# Substitutions in a nanobody modelled against a Penicillium fucose-specific lectin

A tryptophan set in a loop is the bulkiest residue in the region of the Penicillium fucose-specific lectin examined here, a surface otherwise rich in aliphatic side chains. The binder was a 118-residue nanobody (VHH). All structures and binding effects below were estimated by computation, and only experiments could confirm them.

Target sequence: MKEESDNRSLEDEIVHPSTASSTIANGEILVVSEDINGANHGDVLISSATNPSKTVYQVTSNISINRRKPKLVLSHDGKLIAHLFHHWMTGYKIGVDRYGSGDESRMQWVELKRDGFATLKKSYSFDWNGRTYILARMRGENGHGTDSELNKGWRNYKVVEKDGEPVAIFTADASEKDKGILALRSGLDPDVKVFAVIAIMEWREVARRQRHTAGGVVS

Starting nanobody: QVQLVESGGGLVQAGGSLRLSCAASGSTFSNLLMGWYRQAPGKQRDFLAVIAYVGINTYADSVKGRFTISRDNAKNTAYLQMNSLKVEDTAVYYCAAFEPGKGIFTYWGQGTQVTVSS

Here is the predicted structure of the unmutated complex.
């Protein structure tokens, strides 16, 4: 039964806006905002909500078509701590060195795989230390089926431990949907924290590019 | 634009409890990060607790286990439940709110006095 429960658990664990679970309490709360000094429009700063002058991460997007270069780079204190590449046709490969050592032999790699070749719902997963983590949109409630809520959920993303609680939740700002709040569960494996952050930031960046693409309808 | 109104402060005996409320009006509450701070005379404002719309929160170490932040999104209100109060908790308590598009905590209430007597 283990394969069936990961998709159903993710959808069943969508956090409703009007209710909060104390099981996700005591997390780290971060603010995702535009890097006004960044080279690219998709560049962001991730700051501590409790100490806003403290930048926790910088996110740089690569606009080059060179697939040998990382699509997204996560930095702390000017040091690369993670980078994300396209992998296969629909997935990603994420490397993490959370201390920013610069030593390639210390880089830890996971594949962020597209789940559900046979499902209509887009989700990704990665495995780390015997556990599976799922990146998906948060499902909302509405009386008009899933299309309207899917559009709202497109802007809100979570990483959930399979058969467990949310690890990370990104909630987009209502008016400036490229910005928002990133909440992280306390007590995370430090590498999982970094994997979750860059994975969510990639989905946020994909959504941003779709909204800013000229000549098309973007949600 | 966003107005924050604190209530629930007052005088309480050590070991007692108080519940502070912060009603928010104006902007879209669903995107507000709500927080509580306090300031004792002659000191800097100290962070206490902060809560996101989906209920994920964090606390300063000094109040973990004694204080609980919550929010009622239907009422646009955040709460701070303070238990096992100590004389050292005497301060003016401030509600704060953050709107992501505007940067850090942009909105502050006027504060409510909490006095803990021995």
């Amino acid at each position: 039964m283990k394969e069936e429960s990961d998709n159903r658990s993710l959808e069943d664990e969508i956090v409703h806006p009007s209710t909060a679970s104390s099981t996700i309490a005591n997390g780290e709360i971060l603010v995702v905002s535009e890097d006004i000094n960044g080279a690219n429009h998709g560049d962001v700063l991730i700051s501590s909500a409790t100490n806003p002058s403290k930048t926790v991460y910088q996110v740089t997007s690569n606009i080059s078509i060179n697939r040998r270069k990382p699509k997204l780079v996560l930095s702390h204190d000017g040091k690369l701590i993670a980078h994300l590449f396209h992998h296969w046709m629909t997935g990603y490969k994420i490397g993490v060195d959370r201390y920013g050592s610069g030593d390639e032999s210390r880089m830890q790699w996971v594949e962020l795989k597209r789940d559900g070749f046979a499902t209509l719902k887009k989700s990704y997963s990665f495995d780390w230390n015997g556990r599976t983590y799922i990146l998906a949109r948060m499902r909302g409630e509405n009386g008009h089926g899933t299309d309207s809520e899917l559009n709202k959920g497109w802007r809100n993303y979570k990483v959930v431990e399979k058969d467990g609680e949310p690890v990370a939740i990104f909630t987009a700002d209502a008016s400036e949907k490229d910005k928002g709040i990133l909440a992280l569960r306390s007590g995370l494996d430090p590498d999982v924290k970094v994997f979750a952050v860059i994975a969510i930031m990639e989905w946020r960046e994909v959504a941003r590019r779709q909204r800013h693409t000229a000549g098309g309808v973007v949600s | 634009q966003v107005q924050l109104v604190e209530s629930g402060g007052g005088l309480v005996q050590a070991g007692g409890s108080l519940r502070l409320s912060c009603a928010a009006s104006g902007s879209t509450f669903s995107n507000l990060l709500m927080g509580w701070y306090r300031q004792a005379p002659g000191k800097q404002r100290d962070f206490l607790a902060v809560i996101a719309y989906v209920g994920i929160n964090t606390y300063a170490d000094s109040v973990k286990g004694r204080f609980t932040i919550s929010r009622d999104n239907a009422k646009n209100t955040a709460y701070l439940q303070m238990n096992s109060l100590k004389v050292e908790d005497t301060a003016v308590y401030y509600c704060a709110a953050f709107e992501p598009g505007k940067g850090i905590f942009t909105y502050w209430g006027q504060g409510t006095q909490v006095t803990v007597s021995s």

Residues are numbered sequentially along each chain, without an antibody numbering scheme. In the starting model, binder L33 and I56 both lay against target I29, while binder N57 and T58 hydrogen-bonded to the target backbone at N26 and G27. Each trial was made from, and compared with, the best design so far, termed the working design.

## 1. V50Y

Upon V50Y, the complex was predicted to form far less readily. Binder V50, in CDR2, had only grazed target I29, and the tyrosine variant could not be placed reliably on the target. A large aromatic ring may not fit where valine sat. The substitution was dropped.

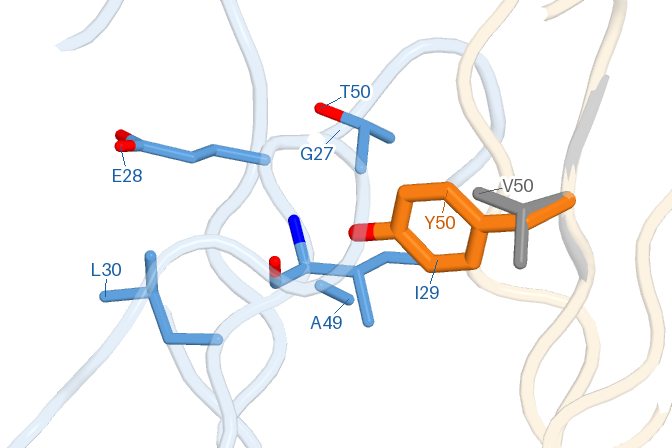
V50Y overlaid on the earlier pose near target I29, A49 and T50, with the old side chain gray, the new one orange and target residues blue. Dashes in these pictures mark polar contacts in a single prediction; only those that persist from model to model count as bonds in the text.

## 2. Y59W

With Y59W applied, predicted binding was reduced, and the working design was kept. Binder Y59, in CDR2, had made marginal contact with target N26, whereas tryptophan yielded no dependable model of the complex. So light a contact does little to explain the loss.

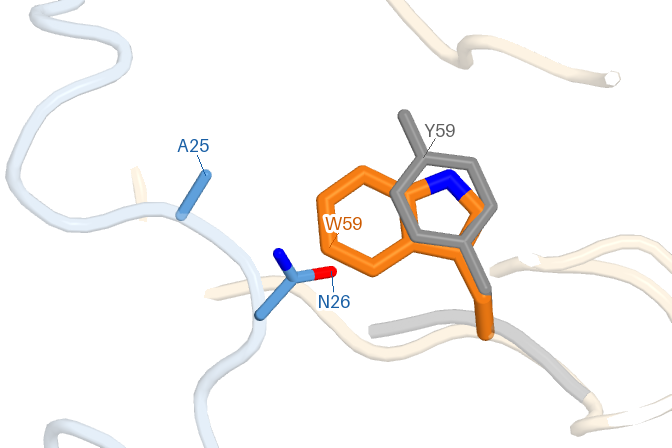
Y59W overlaid on the earlier pose beside target A25 and N26.

## 3. T58V

T58V pushed modelled binding downward and was not retained. The hydroxyl of binder T58, in CDR2, had hydrogen-bonded to the backbone of target G27; with valine, no convincing pose emerged. Valine resembles threonine in shape but has a methyl in place of the hydroxyl, suggesting that the polar group mattered.

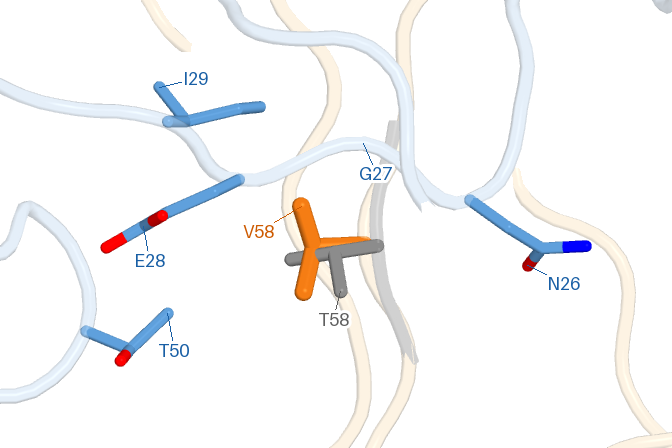
T58V overlaid on the earlier pose near target G27, I29 and T50.

## 4. S30R

Upon S30R, the complex was computed to form more readily. Binder S30, in CDR1, had no consistent partner, but arginine hydrogen-bonded to the backbone of target K152 and lay against W154. Its length and flat guanidinium group plausibly suit a tryptophan beyond the reach of serine.

The pose shifted: binder Y53 also met W154, binder Y37 bonded to the backbone of target A49, and binder N31 left target D173. S30R entered the working design.

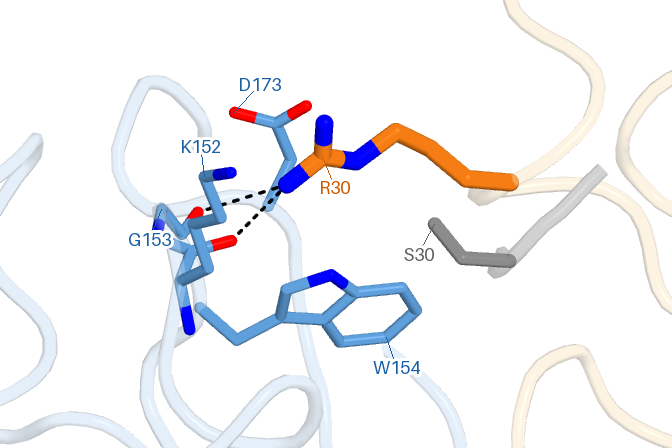
S30R with target K152, W154 and D173.

## 5. I56T

With I56T applied, predicted binding was enhanced. Binder I56, in CDR2, had rested on target I29 and A183. Threonine kept these contacts, added I24 and G27, and hydrogen-bonded to the I24 backbone. A small branched side chain with a hydroxyl apparently suited this mix of nonpolar surface and available backbone.

In the shifted pose, binder A52 reached target I29, binder R30 bonded to target N156, and binder N57 paired backbone to backbone with target A25. The recent Y37 and Y53 contacts were lost. I56T was carried forward.

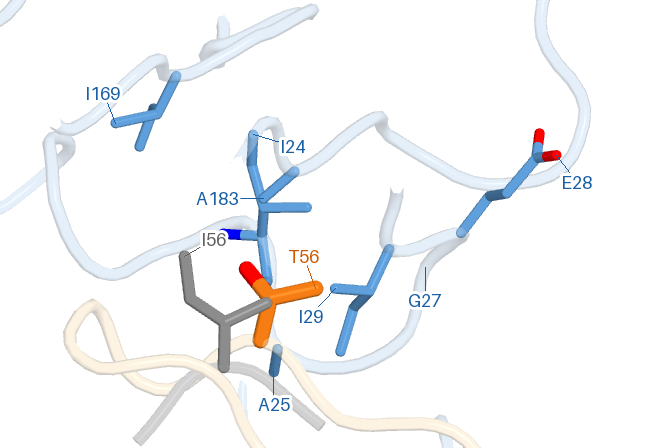
I56T among target I24, G27, I29 and A183.

## 6. I51M

I51M moved computed binding downward and was discarded. Binder I51, in CDR2, had brushed target I29, while methionine held no lasting contact. The binder repositioned, gaining a salt bridge from R30 to target D173 and a bond from Y37 to the backbone of target T50, but losing the bonds from R30 to target N156 and from N57 to target A25. The branched isoleucine may have helped to hold CDR2 in shape.

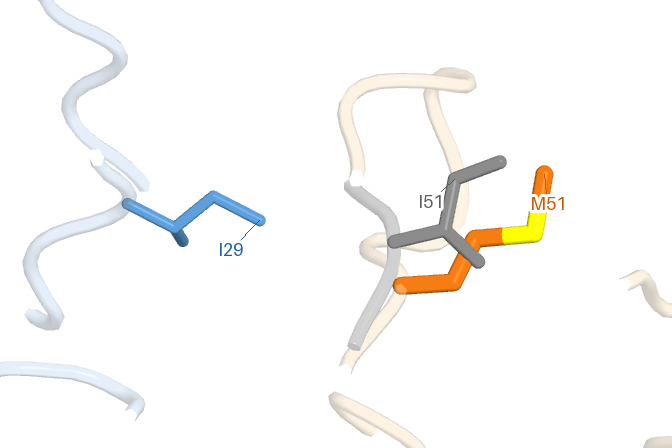
I51M next to target I29.

## 7. Y53L

Upon Y53L, the complex was expected to form less readily. Binder Y53, in CDR2, had touched both H144 and L150 of the target; leucine reached only L150, and the bond from binder R30 to target N156 disappeared. The longer aromatic side chain probably covered this patch better. Tyrosine was kept.

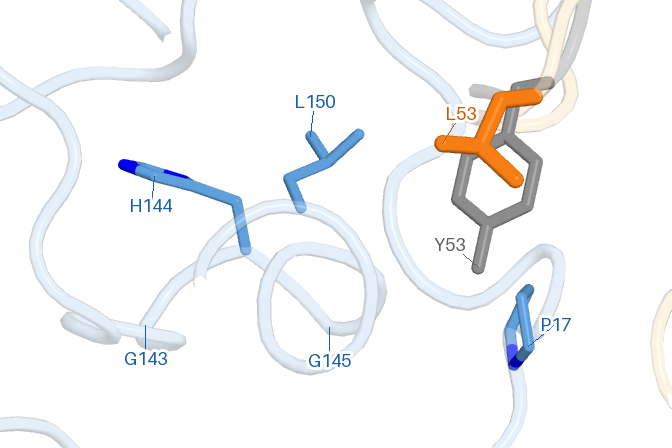
Y53L near target H144 and L150.

## 8. L33I

With L33I applied, modelled binding was reduced. Binder L33, in CDR1, had contacted target I29 and A49, whereas isoleucine contacted A49 and I181. Binder V50 also lost target A49, and hydrogen bonds from binder R30 to target N156 and from binder N57 to the target A25 backbone were lost. Because the two side chains are isomers, branching seems to have mattered more than hydrophobicity. Leucine stayed.

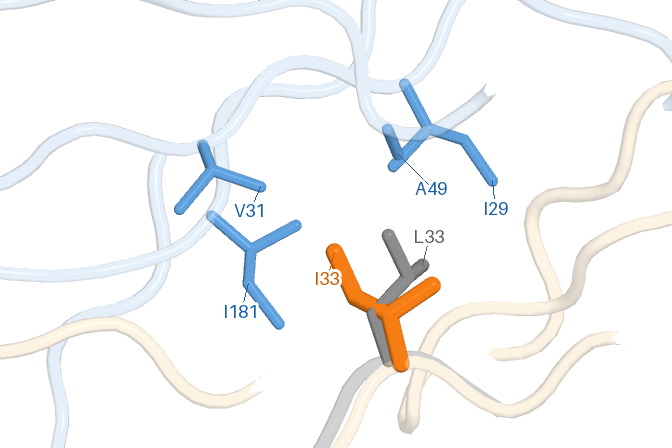
L33I among target I29, A49 and I181.

## 9. V54K+N57I

V54K+N57I drove predicted binding sharply downward, and neither substitution was kept. In CDR2, binder V54 had leaned on target I169, and binder N57 had paired with the backbone of target A25 and G27. The variant had no reliable pose. A charge beside I169 or a branched side chain at the backbone pairing could each be unfavorable, but their effects could not be separated.

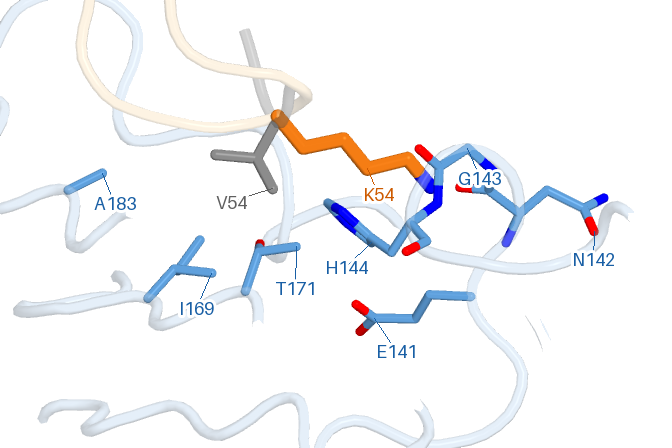
V54K overlaid on the earlier pose near target I169, T171 and A183.

## 10. Y53L+G55S

Upon Y53L+G55S, the complex was predicted to form less readily. Binder L53 lacked the tyrosine's contact with target H144 but touched L150, W154 and T171. Binder G55 had skimmed target A25, and serine met T23 instead.

The pose moved, adding contacts from binder A52 to target I181 and from binder N57 to the target N26 backbone. However, binder T56 lost its bond to target I24, R30 its bond to target N156, and L33 its contact with target I29. Y53L had already been unfavorable alone, and serine did not rescue it. Both were set aside.

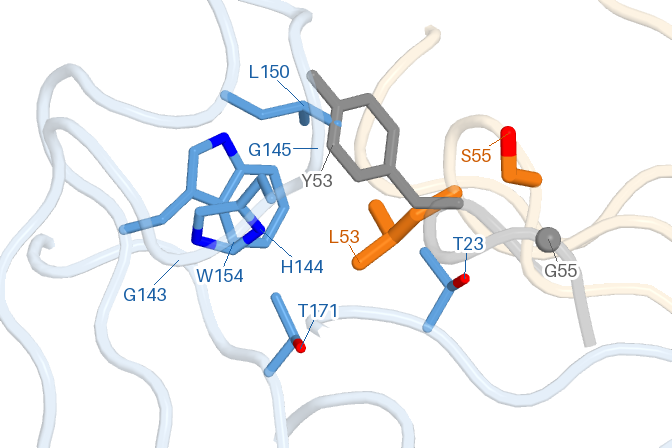
Y53L+G55S with target T23, H144, L150, W154 and T171.

## 11. N57G

With N57G applied, computed binding was greatly reduced. Binder N57 had paired through its backbone with target A25 and G27, and its side chain had also bonded to the A25 backbone. Glycine gave no trustworthy pose, possibly because its flexibility loosened this segment of CDR2. The working design was unchanged.

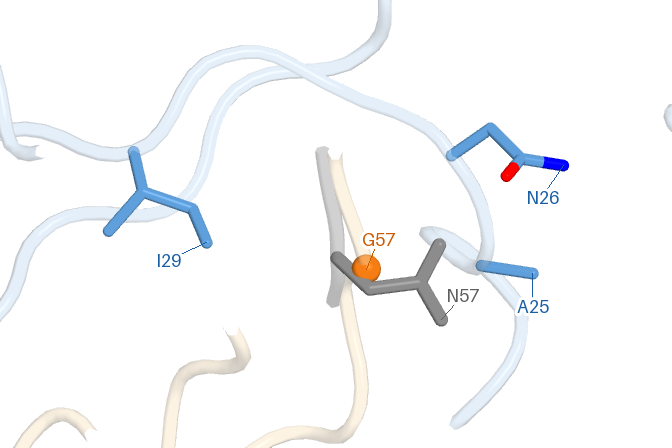
N57G overlaid on the earlier pose near target A25, N26 and I29.

## 12. N57A

N57A pushed modelled binding upward and joined the working design. Alanine gave up the side-chain bond to target A25 but preserved the backbone pairing with A25 and G27. Binder T58 gained contact with target T50, while binder V50 lost target A49. Taken with the glycine result, this suggested that the amide was dispensable and that a methyl group restrained the backbone sufficiently.

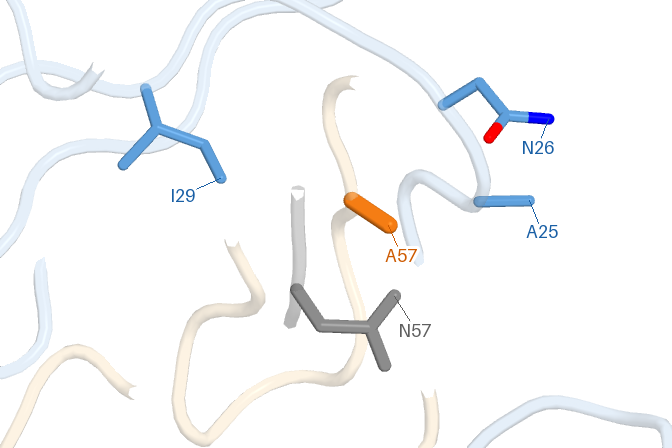
N57A beside target A25, N26 and I29.

## 13. P100F

Upon P100F, the complex was expected to form much less readily. Binder P100, in CDR3, had nestled against target V31, K179, G180 and I181; phenylalanine retained only V31 and I181. As the pose changed, binder G101 lost its backbone bond to target E34, binder K102 left the same residue, and binder T58 left target T50. Proline's compact, rigid ring probably both fitted the surface and shaped the loop, and it was retained.

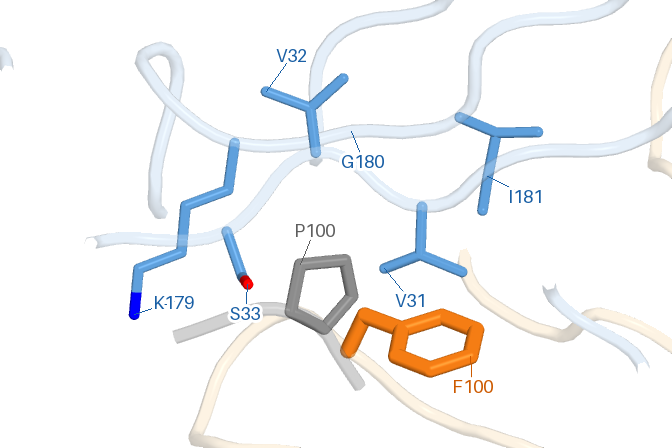
P100F near target V31, K179, G180 and I181.

## 14. V50N+P100E

With V50N+P100E applied, predicted binding fell steeply, and the pair was rejected. Binder V50 had lightly touched target I29 and A49, and binder P100 had occupied the surface around target V31 and I181. No credible pose remained. Both substitutions brought polar groups to largely nonpolar surroundings, although neither could be blamed individually.

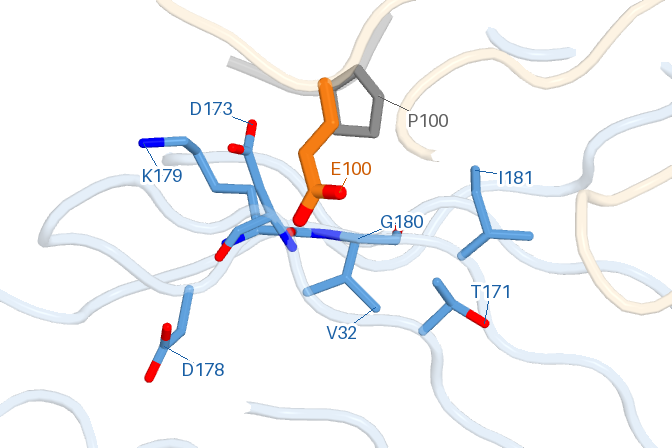
P100E overlaid on the earlier pose near target D173, K179, G180 and I181.

## 15. N31S+F98L

N31S+F98L shifted computed binding upward, and both were carried forward. In CDR1, binder N31 had hydrogen-bonded to target D173; serine lost that bond but lay against both D173 and A174. In CDR3, binder F98 had scarcely reached target P52, whereas leucine settled against V31 and P52.

The pose adjusted, bringing binder L33 to target I181, binder V50 to target A49 and binder P100 to target D173. P100 left target V31 and K179, and binder K102 left target E34. Smaller side chains may have allowed closer seating, but the gain could be assigned only to the pair.

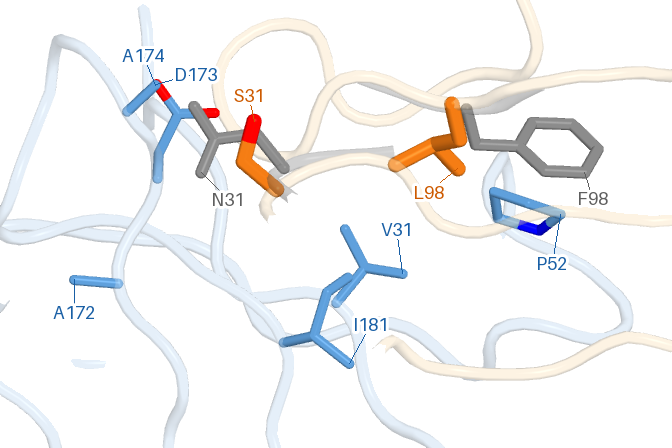
N31S+F98L with target V31, P52, D173 and A174.

## 16. T58E

Upon T58E, the complex was predicted to form about as readily. Binder T58 had bonded to the backbone of target G27; glutamate bonded to that of I29 instead and still touched target T50. Binder T56 gained a backbone pairing with target I24, and binder V50 lost target A49. Unlike valine, glutamate could hydrogen-bond, which may explain why it was tolerated. Threonine was kept.

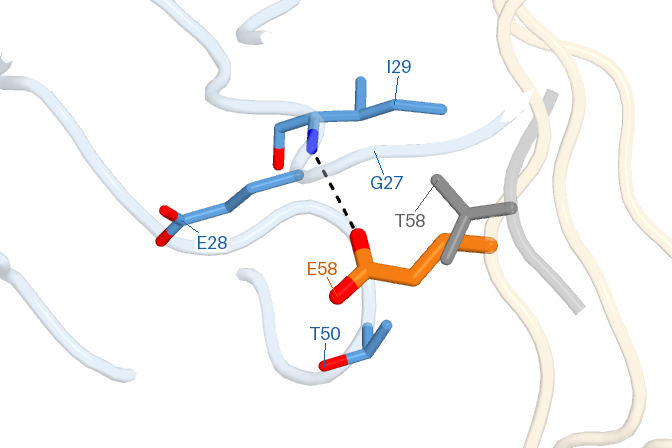
T58E near target G27, I29 and T50.

## Final design and preferences of the target

The best design, from trial 15, carried S30R+N31S+I56T+N57A+F98L. It was predicted to bind far better than the starting nanobody, with a confidently modelled interface.

Final sequence: QVQLVESGGGLVQAGGSLRLSCAASGSTFRSLLMGWYRQAPGKQRDFLAVIAYVGTATYADSVKGRFTISRDNAKNTAYLQMNSLKVEDTAVYYCAALEPGKGIFTYWGQGTQVTVSS

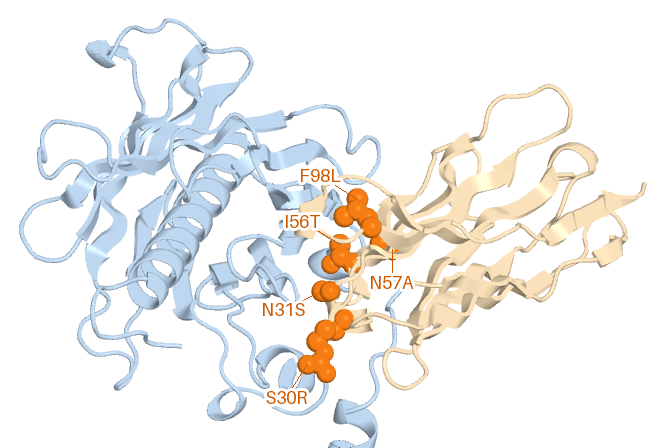
The final complex, with the target pale blue, the binder pale orange and side chains that differ from the start as orange spheres.

The predictions favored a CDR2 that hydrogen-bonded to the target backbone at I24, A25 and G27. This called for threonine at binder position 56, alanine at 57 and a polar side chain at 58. They also favored compact nonpolar residues over target I29, V31, A49, P52 and I181, supplied by binder L33, V50, L98 and P100. Around these, binder R30 lay against target W154, Y53 against target L150, and S31 against target D173 and A174, although S31 and L98 were tested only together.

The predictions argued most strongly against large aromatic rings at binder positions 50 and 100 and glycine at 57, and against the pairs V54K+N57I and V50N+P100E. Even the conservative L33I, I51M and T58V were unfavorable, as were Y53L and Y59W. Overall, the models favored closely fitted side chains and hydrogen bonds to the target backbone over added bulk in the middle of the interface.